Side-chain changes in an antibody against a Sphingobium MPN domain

The target is an MPN domain-containing protein from Sphingobium, or possibly one domain of it: MPFQANCELGAVDLYDAQGLLIERITLIGDHHSLAIDLAHLVPRLLACPCRTVILHHSHPSGRAEPSEADIAATRAVAGLLRLFGMQLHDHVIVGAQARFSFRGEGLI

The starting binder is an antibody Fv: VH: QVQLVESGGGLIQPGGSLRLSCAVSGFTVSRYDMTWVRQAPGKGLEWVSVILLFGETYYADSVVGRFTISRDNSKNTLYLQMNSLRAEDTAVYYCASDSPFPGSFFGLAYWGQGTLVTVSS VL: DIQMTQSPSTLSASVGDRVTITCRASQSISNYLAWYQQKPGKAPKLLIYDASSLQSGVPSRFSGSGSGTEFTLTISSLQPDDFATYYCQQYYSPDSLTFGQGTKVDIK

Here is the predicted structure of the unmutated complex.
Amino acid sequence: MPFQANCELGAVDLYDAQGLLIERITLIGDHHSLAIDLAHLVPRLLACPCRTVILHHSHPSGRAEPSEADIAATRAVAGLLRLFGMQLHDHVIVGAQARFSFRGEGLI
Amino acid sequence: QVQLVESGGGLIQPGGSLRLSCAVSGFTVSRYDMTWVRQAPGKGLEWVSVILLFGETYYADSVVGRFTISRDNSKNTLYLQMNSLRAEDTAVYYCASDSPFPGSFFGLAYWGQGTLVTVSS
Amino acid sequence: DIQMTQSPSTLSASVGDRVTITCRASQSISNYLAWYQQKPGKAPKLLIYDASSLQSGVPSRFSGSGSGTEFTLTISSLQPDDFATYYCQQYYSPDSLTFGQGTKVDIK
């Protein structure tokens, strides 16, 4: 399976207590995105006076419904952020024909 | 502090080309979905095009193949290249963005003043 | 494309009246709907996002409700500043961010 040829794009947006965007961390997603994301994410969280996080995720297929893997990864990131005293405000998924907000749909 | 300023409108003959610019201040143009919306004289709002956070572009059926949305992050500017212009493209063109502050999908929170494009022989 | 139909197209009302405008989508758009106000010669102004959330700086006499295919904008007590044209817009499908045709609110 050519996972790199069909990589999903993502970003982690880090906001301060006043809601100003401090940093955007760009991700290239595959089946192992969470493990790779942790290796790049933790040093940035340690360096950042951030309070609030939004995950952004693009689906190449054009659909926006989260997979079981997306839900599990979102919950894992939410748990990690709580350890740093932060909150996952939302995870938004965007495809050509649909958008999906985890918060808006009651999943977080 | 947020300001969107359109320019590049004017009078053009059918079949001609124009490039609209939207100068953005108060936020970084690549951070948000950026949208063009038009309004023909005496008519309602019509969505024209969007460029999404990750660079995907979409167009209304009435303009696809003729218009191209783009952005230049170094100039913090959104563009609309309009080719093969027709009389029905006559409108005030607005650039707009969703909220620059955290939220899922906040609608179009910021709008420019608009620039008039008139396509007439 | 998702069609957005507003009703009525025009209404006449007096200061103090309760005004209700409806917007119907041709398919479910969840709650991904915004309401805008536009006065002649001016750019539109966002009033309501996510069907029911009031934008900052918008008076509390404005409220929104609905989900799925039917949505309502309500002005609880019409003020002189509220005579304008109102538009709904769906942003569920990024490839067709369609507006309703508008509702003009005129003074009686």
């Amino acid at each position: 399976m050519p996972f790199q040829a069909n990589c999903e794009l993502g970003a982690v947006d880090l906001y301060d207590a006043q809601g100003l965007l401090i940093e955007r961390i760009t991700l290239i997603g595959d089946h192992h995105s969470l493990a790779i994301d942790l290796a790049h994410l933790v040093p940035r969280l340690l360096a950042c006076p951030c309070r609030t996080v939004i995950l952004h995720h693009s689906h190449p297929s054009g659909r926006a419904e989260p997979s079981e893997a997306d839900i599990a990864a979102t919950r894992a990131v939410a748990g990690l952020l709580r350890l740093f005293g932060m909150q996952l405000h939302d995870h938004v998924i965007v495809g050509a024909q649909a958008r999906f907000s985890f918060r808006g749909e009651g999943l977080i | 502090q947020v300001q969107l300023v359109e320019s590049g409108g004017g009078l053009i003959q059918p079949g001609g080309s124009l490039r609209l610019s939207c100068a953005v201040s108060g936020f970084t143009v690549s951070r948000y979905d950026m949208t063009w919306v038009r309004q023909a004289p005496g008519k309602g709002l019509e969505w024209v095009s969007v460029i999404l956070l990750f660079g995907e572009t979409y167009y209304a059926d009435s303009v696809v193949g003729r218009f191209t949305i783009s952005r230049d992050n170094s100039k913090n500017t959104l563009y609309l290249q309009m080719n093969s212009l027709r009389a029905e493209d006559t409108a005030v063109y607005y650039c707009a963005s969703d909220s620059p502050f955290p939220g899922s999908f906040f609608g179009l929170a910021y709008w420019g003043q608009g620039t008039l494009v008139t396509v007439s022989s | 494309d998702i069609q957005m139909t507003q009703s009525p197209s025009t209404l006449s009302a007096s200061v103090g009246d309760r005004v209700t405008i409806t917007c119907r989508a041709s398919q479910s758009i969840s709650n991904y709907l915004a309401w805008y106000q536009q006065k002649p010669g001016k750019a539109p102004k966002l009033l309501i996002y996510d069907a029911s959330s009031l934008q900052s700086g918008v008076p509390s006499r404005f409220s929104g409700s609905g989900s799925g295919t039917e949505f309502t904008l309500t002005i609880s007590s019409l003020q002189p500043d509220d005579f304008a044209t109102y538009y709904c817009q769906q942003y569920y499908s990024p490839d067709s961010l369609t507006f309703g045709q508008g509702t003009k609110v005129d003074i009686k």

Binder residues carry HC for the heavy chain or LC for the light, and all others belong to the target. Numbering runs sequentially along each chain. Every structure and change in binding here is computed, and none is measured.

The site spans several target strands, neighbouring loops and part of a helix. The HC loops cover Leu9 to Ala11, Tyr15, Leu21, Arg24, His56 and Ser58. The LC loops follow Ala96 to Ser101 and reach Glu105. Both chains meet Arg99.

1. Would HC p.Tyr32Ser with LC p.Asp95Asn be a gain or a loss for binding? A predicted gain, and this mutant becomes the running best. In CDR-L3, LC Asn95 keeps the backbone hydrogen bond with Ala96 and adds another to that backbone, though packing on Gln97 goes. An amide can donate such a bond, whereas a carboxylate cannot. HC position 32 has no stable target contact before or after, and new HC backbone bonds form to Arg24 and His89. Either change could be responsible.

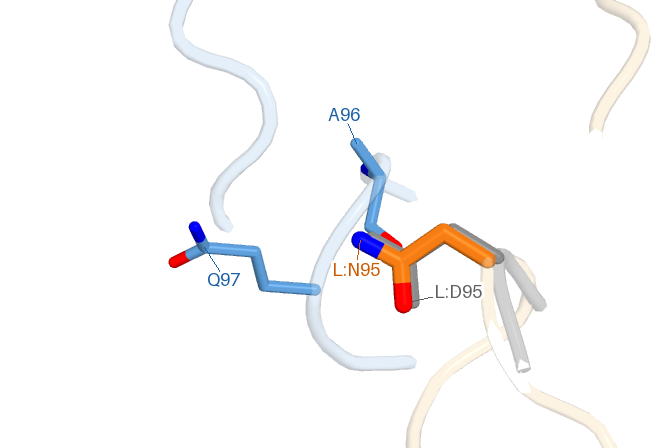
LC p.Asp95Asn beside Ala96 and Gln97, with the old side chain gray, the new one orange and target residues blue. Throughout, dashed lines are the polar contacts of just the one model drawn; the text follows the consensus of the predictions, so the two can differ.

2. Is HC p.Arg31Trp with LC p.Asn95Ile likely to gain or lose affinity? It is predicted to lose. The tryptophan removes a positive charge near Arg24 and packs against it, which looks favorable. The isoleucine, however, gives up both hydrogen bonds to Ala96, and neighbouring LC Ser93 lets go of Gln97. Those losses plausibly outweigh the added packing.

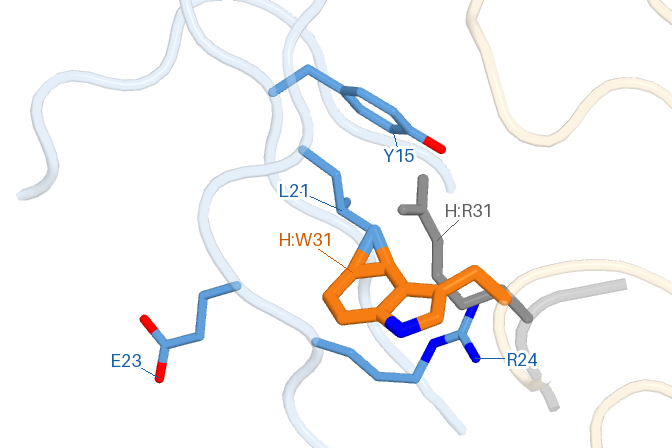
HC p.Arg31Trp near Tyr15, Leu21, Glu23 and Arg24.

3. Is LC p.Tyr32Asn with LC p.Ser93Asn an improvement or a regression over the running best? A large predicted regression, with no reliable bound arrangement. In the running best, LC Tyr32 lies against Arg99 and hydrogen-bonds to Glu105 and the Ser101 backbone, while LC Ser93 bonds to the Gln97 backbone. Asparagine is probably too short to span the tyrosine's partners.

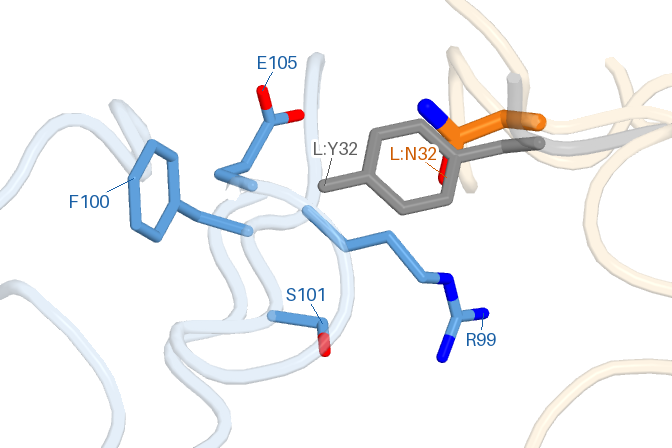
LC p.Tyr32Asn, overlaid on the earlier design's pose, with Arg99, Phe100, Ser101 and Glu105.

4. Is the binder improved by HC p.Asp33Tyr with LC p.Tyr91Trp? It appears not; predicted binding worsens sharply. HC Asp33 forms a salt bridge with Arg99, whereas the neutral tyrosine only grazes Arg99 and Val94. LC Trp91 keeps the backbone bond to Arg99 and adds packing, but contacts with His89, Ala96 and Gln97 are lost elsewhere. The likely lesson is that Arg99 needs its counter-charge.

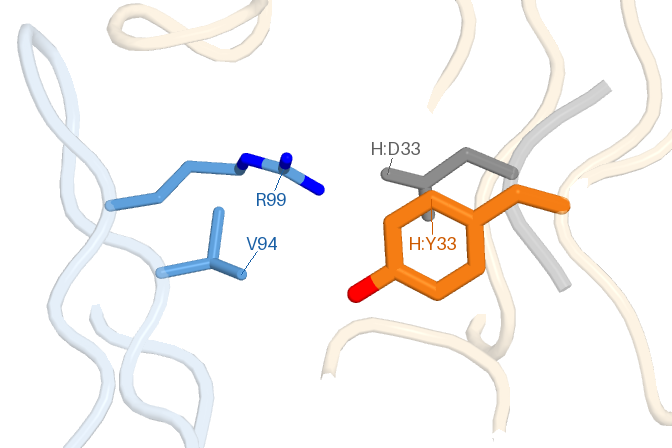
HC p.Asp33Tyr beside Val94 and Arg99.

5. How does HC p.Tyr58Leu with LC p.Tyr92Thr look for binding? Very poor; predicted binding deteriorates greatly, and the mutant cannot be placed with confidence. Beforehand, HC Tyr58 rests on Ala96, and LC Tyr92 covers Ala98 while pairing backbones with Arg99. Broad rings may cover these small alanines better than shorter side chains can.

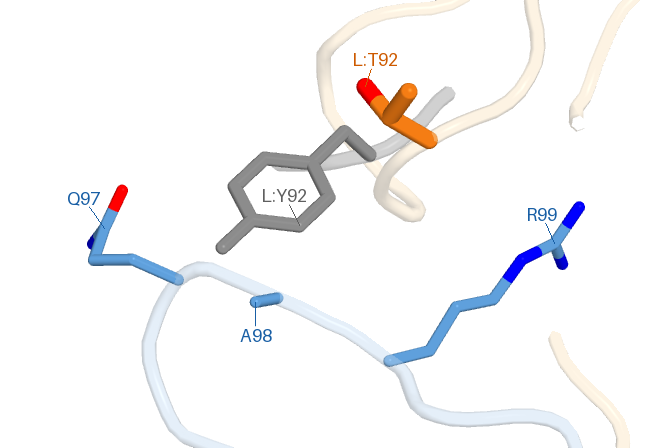
LC p.Tyr92Thr with Gln97, Ala98 and Arg99.

6. Would HC p.Phe54Leu with LC p.Leu97Phe be a gain or a loss? Neither, by prediction, so the running best stands. In CDR-H2, the leucine keeps the ring's contacts with Leu9, Gly10, His56 and Ser58, trading Ala11 for His57. This patch seems to accept a hydrophobic side chain without a ring. LC position 97 only brushes Arg99 either way.

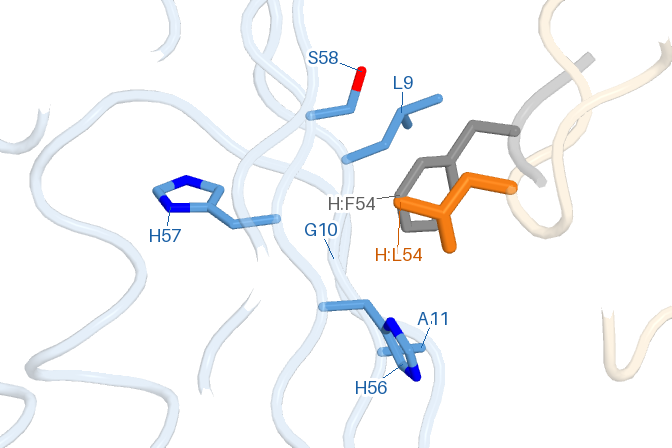
HC p.Phe54Leu against Leu9 to Ala11 and His56 to Ser58.

7. Is HC p.Pro100Ile with LC p.Leu97Met likely to gain or lose affinity? Likely neither; affinity is expected to hold, and neither change is kept. In CDR-H3, the isoleucine packs against Tyr15, which the proline hardly reaches, but HC Pro102 leaves Thr52, so the effects may cancel. The methionine remains at the fringe of Arg99.

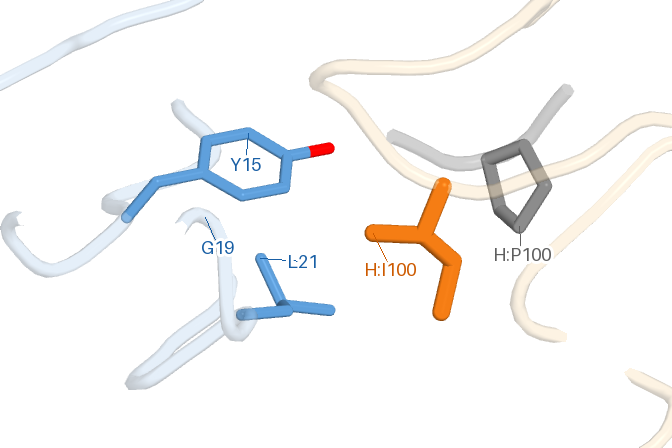
HC p.Pro100Ile near Tyr15, Gly19 and Leu21.

8. Is HC p.Tyr58Leu with LC p.Ser93Lys an improvement or a regression? A large predicted regression, leaving no trustworthy complex to inspect. The changes remove the ring on Ala96 and the small hydroxyl bonded to the Gln97 backbone, where a long lysine may fit badly. Both mutants carrying HC Leu58 fare poorly, which casts suspicion on it without isolating it.

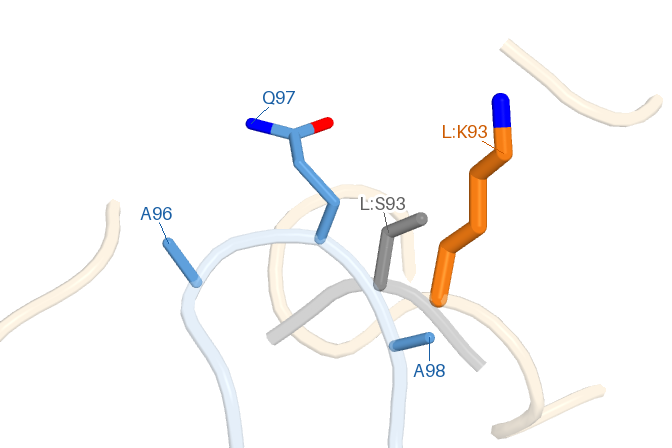
LC p.Ser93Lys beside Ala96, Gln97 and Ala98.

9. How does LC p.Tyr32Gln with LC p.Tyr92Ile look? Very poor; computed binding falls steeply, and the mutant's placement is uncertain. The tyrosines it replaces together cover Ala98, Arg99, Ser101 and Glu105. Glutamine offers polarity and isoleucine hydrophobic bulk, but neither has the flat face that this stretch seems to favor.

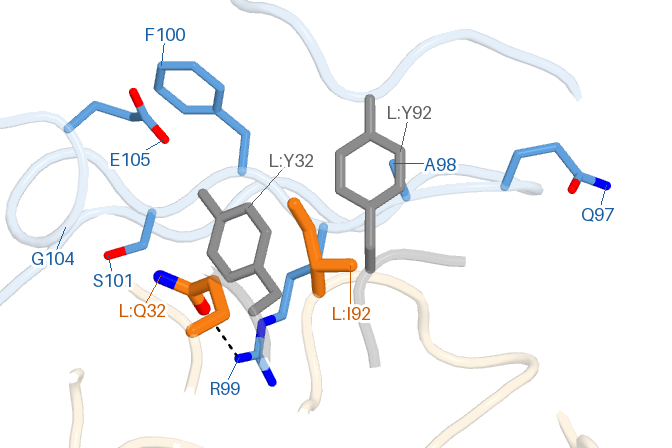
LC p.Tyr32Gln and LC p.Tyr92Ile with Gln97 to Ser101, Gly104 and Glu105.

10. Would HC p.Gly103Glu with LC p.Asp50Ser be a gain or a loss? A predicted gain, and both changes join the running best. The glycine's backbone bond to His89 goes, and the glutamate only skims that residue, but HC Pro102 now supplies such a bond. HC Glu56 also bonds to Ser58, and LC Asn31 to the Gly104 backbone. LC position 50 makes no lasting contact in either form. The changed residues' own contacts do not explain the gain; the loops may settle differently.

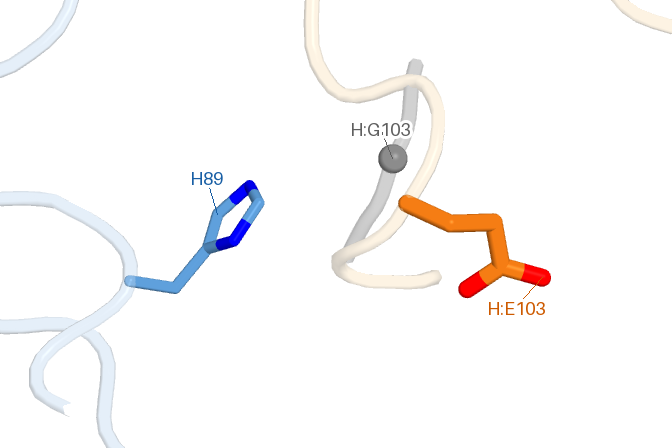
HC p.Gly103Glu beside His89.

11. Is HC p.Pro100Leu with HC p.Phe105Arg likely to gain or lose affinity? A loss is predicted. HC Pro100 now bonds through its backbone to Tyr15, and the leucine loses that contact. HC Phe105 packs against Ile54, whereas the arginine sits loosely near Ile54, His56, Asp90 and Val92. Contacts with Thr52, Ser58 and Ala96 also go, despite new ones at Tyr15, Gly19 and Arg24. CDR-H3 may seat less well with this pair.

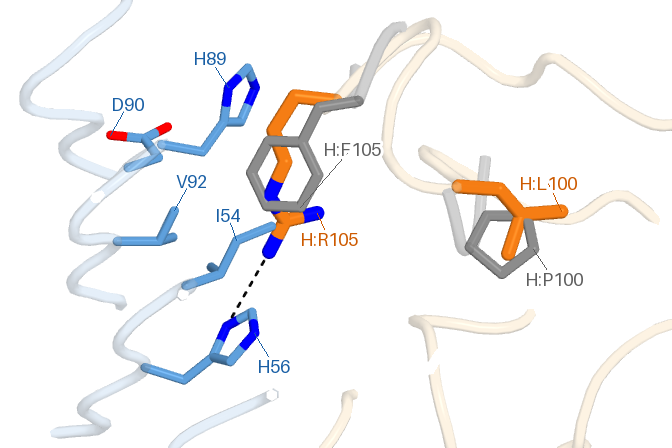
HC p.Phe105Arg and HC p.Pro100Leu with Ile54, His56, His89, Asp90 and Val92.

12. Is HC p.Arg31Tyr with HC p.Phe105Arg an improvement or a regression? A predicted improvement, and the new running best. The tyrosine keeps the packing on Leu21 and removes a positive charge from the neighbourhood of Arg24, possibly easing repulsion. This time HC Arg105 does pack against Ile54, presumably through its hydrocarbon stem. Since the same arginine appears in a loss and a gain, the accompanying change matters, and the arginine's own worth is unresolved.

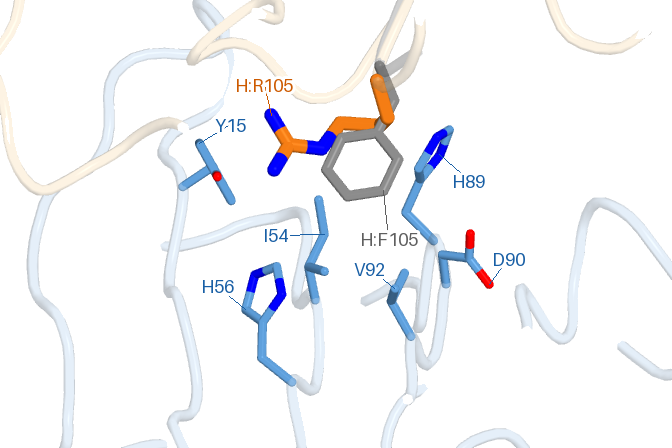
HC p.Phe105Arg among Tyr15, Ile54, His56, His89, Asp90 and Val92.

13. Is the binder improved by HC p.Phe54Asn with HC p.Phe106Tyr? It appears not; predicted binding is far worse. The asparagine exchanges broad packing over Leu9 to Ala11 and His56 to Ser58 for a hydrogen bond to Ser58, which HC Glu56 stops making. The tyrosine exchanges packing on Val92 and Ser101 for a bond to Asp90. Polar groups must shed water to form such bonds, so they probably repay little of the lost burial.

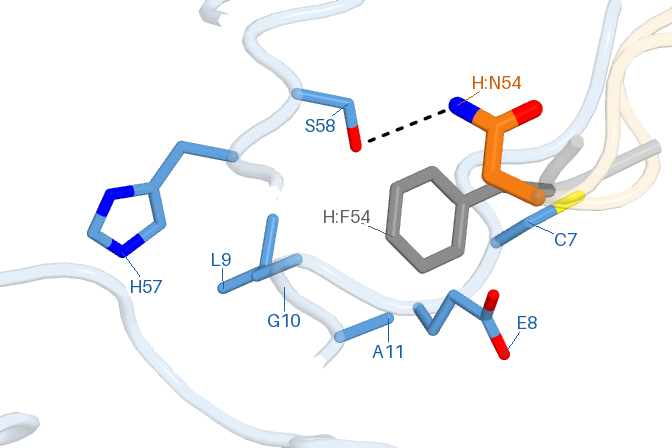
HC p.Phe54Asn near Cys7 to Ala11, His57 and Ser58.

14. How does LC p.Ser30Asn with LC p.Tyr32Gln look? Very poor; modelled binding deteriorates badly. Both original CDR-L1 residues hydrogen-bond to Glu105, and neither replacement does. The glutamine finds the Arg99 backbone but loses the Ser101 bond and the packing on Arg99 and Phe100. Every mutant lacking LC Tyr32 fares far worse, although each carries a second change.

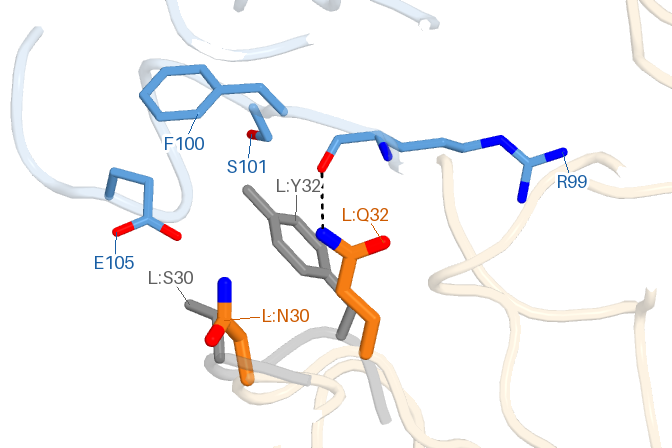
LC p.Tyr32Gln and LC p.Ser30Asn with Arg99 to Ser101 and Glu105.

15. Would LC p.Pro94Glu with LC p.Asn95Thr be a gain or a loss? A large predicted loss, with no dependable bound structure. In the running best, LC Pro94 nestles against Val94, Gln97 and Ala98, and LC Asn95 grips the Ala96 backbone. Replacing a rigid ring with a flexible charge while removing the amide plausibly spoils the fit of CDR-L3.

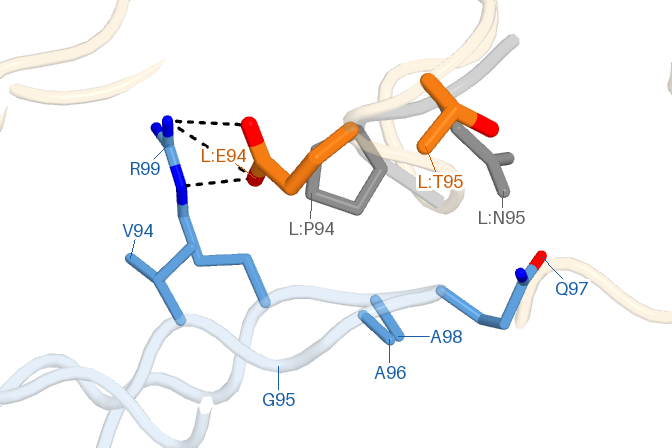
LC p.Pro94Glu and LC p.Asn95Thr along Val94 to Arg99.

16. Is HC p.Phe106Met with LC p.Pro94Gly likely to gain or lose affinity? It is expected to lose. The methionine lies against Arg99 instead of Val92 and Ser101. The glycine gains backbone bonds with Gly95 and Ala96, but the proline's packing disappears, as does the bond from LC Ser93 to Gln97. Lost packing and a floppier loop may cost more than the new bonds return.

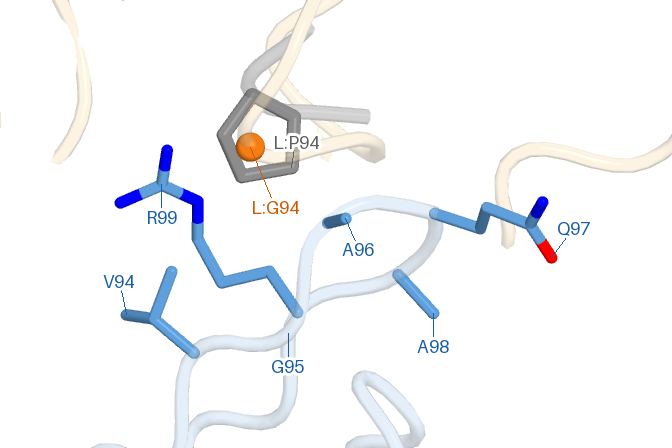
LC p.Pro94Gly along Val94 to Arg99.

The overall best is mutant 12: VH: QVQLVESGGGLIQPGGSLRLSCAVSGFTVSYSDMTWVRQAPGKGLEWVSVILLFGETYYADSVVGRFTISRDNSKNTLYLQMNSLRAEDTAVYYCASDSPFPESRFGLAYWGQGTLVTVSS VL: DIQMTQSPSTLSASVGDRVTITCRASQSISNYLAWYQQKPGKAPKLLIYSASSLQSGVPSRFSGSGSGTEFTLTISSLQPDDFATYYCQQYYSPNSLTFGQGTKVDIK

It carries HC p.Arg31Tyr, p.Tyr32Ser, p.Gly103Glu and p.Phe105Arg, together with LC p.Asp50Ser and p.Asp95Asn. Its interface is modelled with confidence, and it is predicted to bind far better than the starting design.

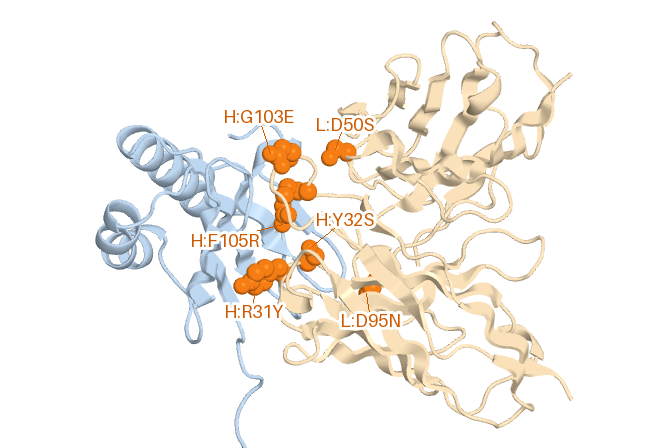
The whole final complex, with the target pale blue, the binder pale orange and side chains that differ from the start as orange spheres.

So what does this target want from a binder? The changes come in pairs, so preferences at single positions remain inferences. The predictions favor an acid at HC 33 facing Arg99, and hydroxyls from LC Ser30 and LC Tyr32 facing Glu105. Along Val94 to Arg99, they favor the rings of HC Tyr58 and LC Tyr92, a small LC Ser93, a rigid LC Pro94 and the amide of LC Asn95. On the strands they favor hydrophobic cover, with phenylalanine or leucine at HC 54 and phenylalanine at HC 106.

There seems to be more freedom at HC 31, 32, 103 and 105 and at LC 50 and 97. What the predictions discourage is shrinking the contacting tyrosines, breaking the salt bridge, disturbing CDR-L3's hold on the target backbone, or trading broad packing for a few hydrogen bonds.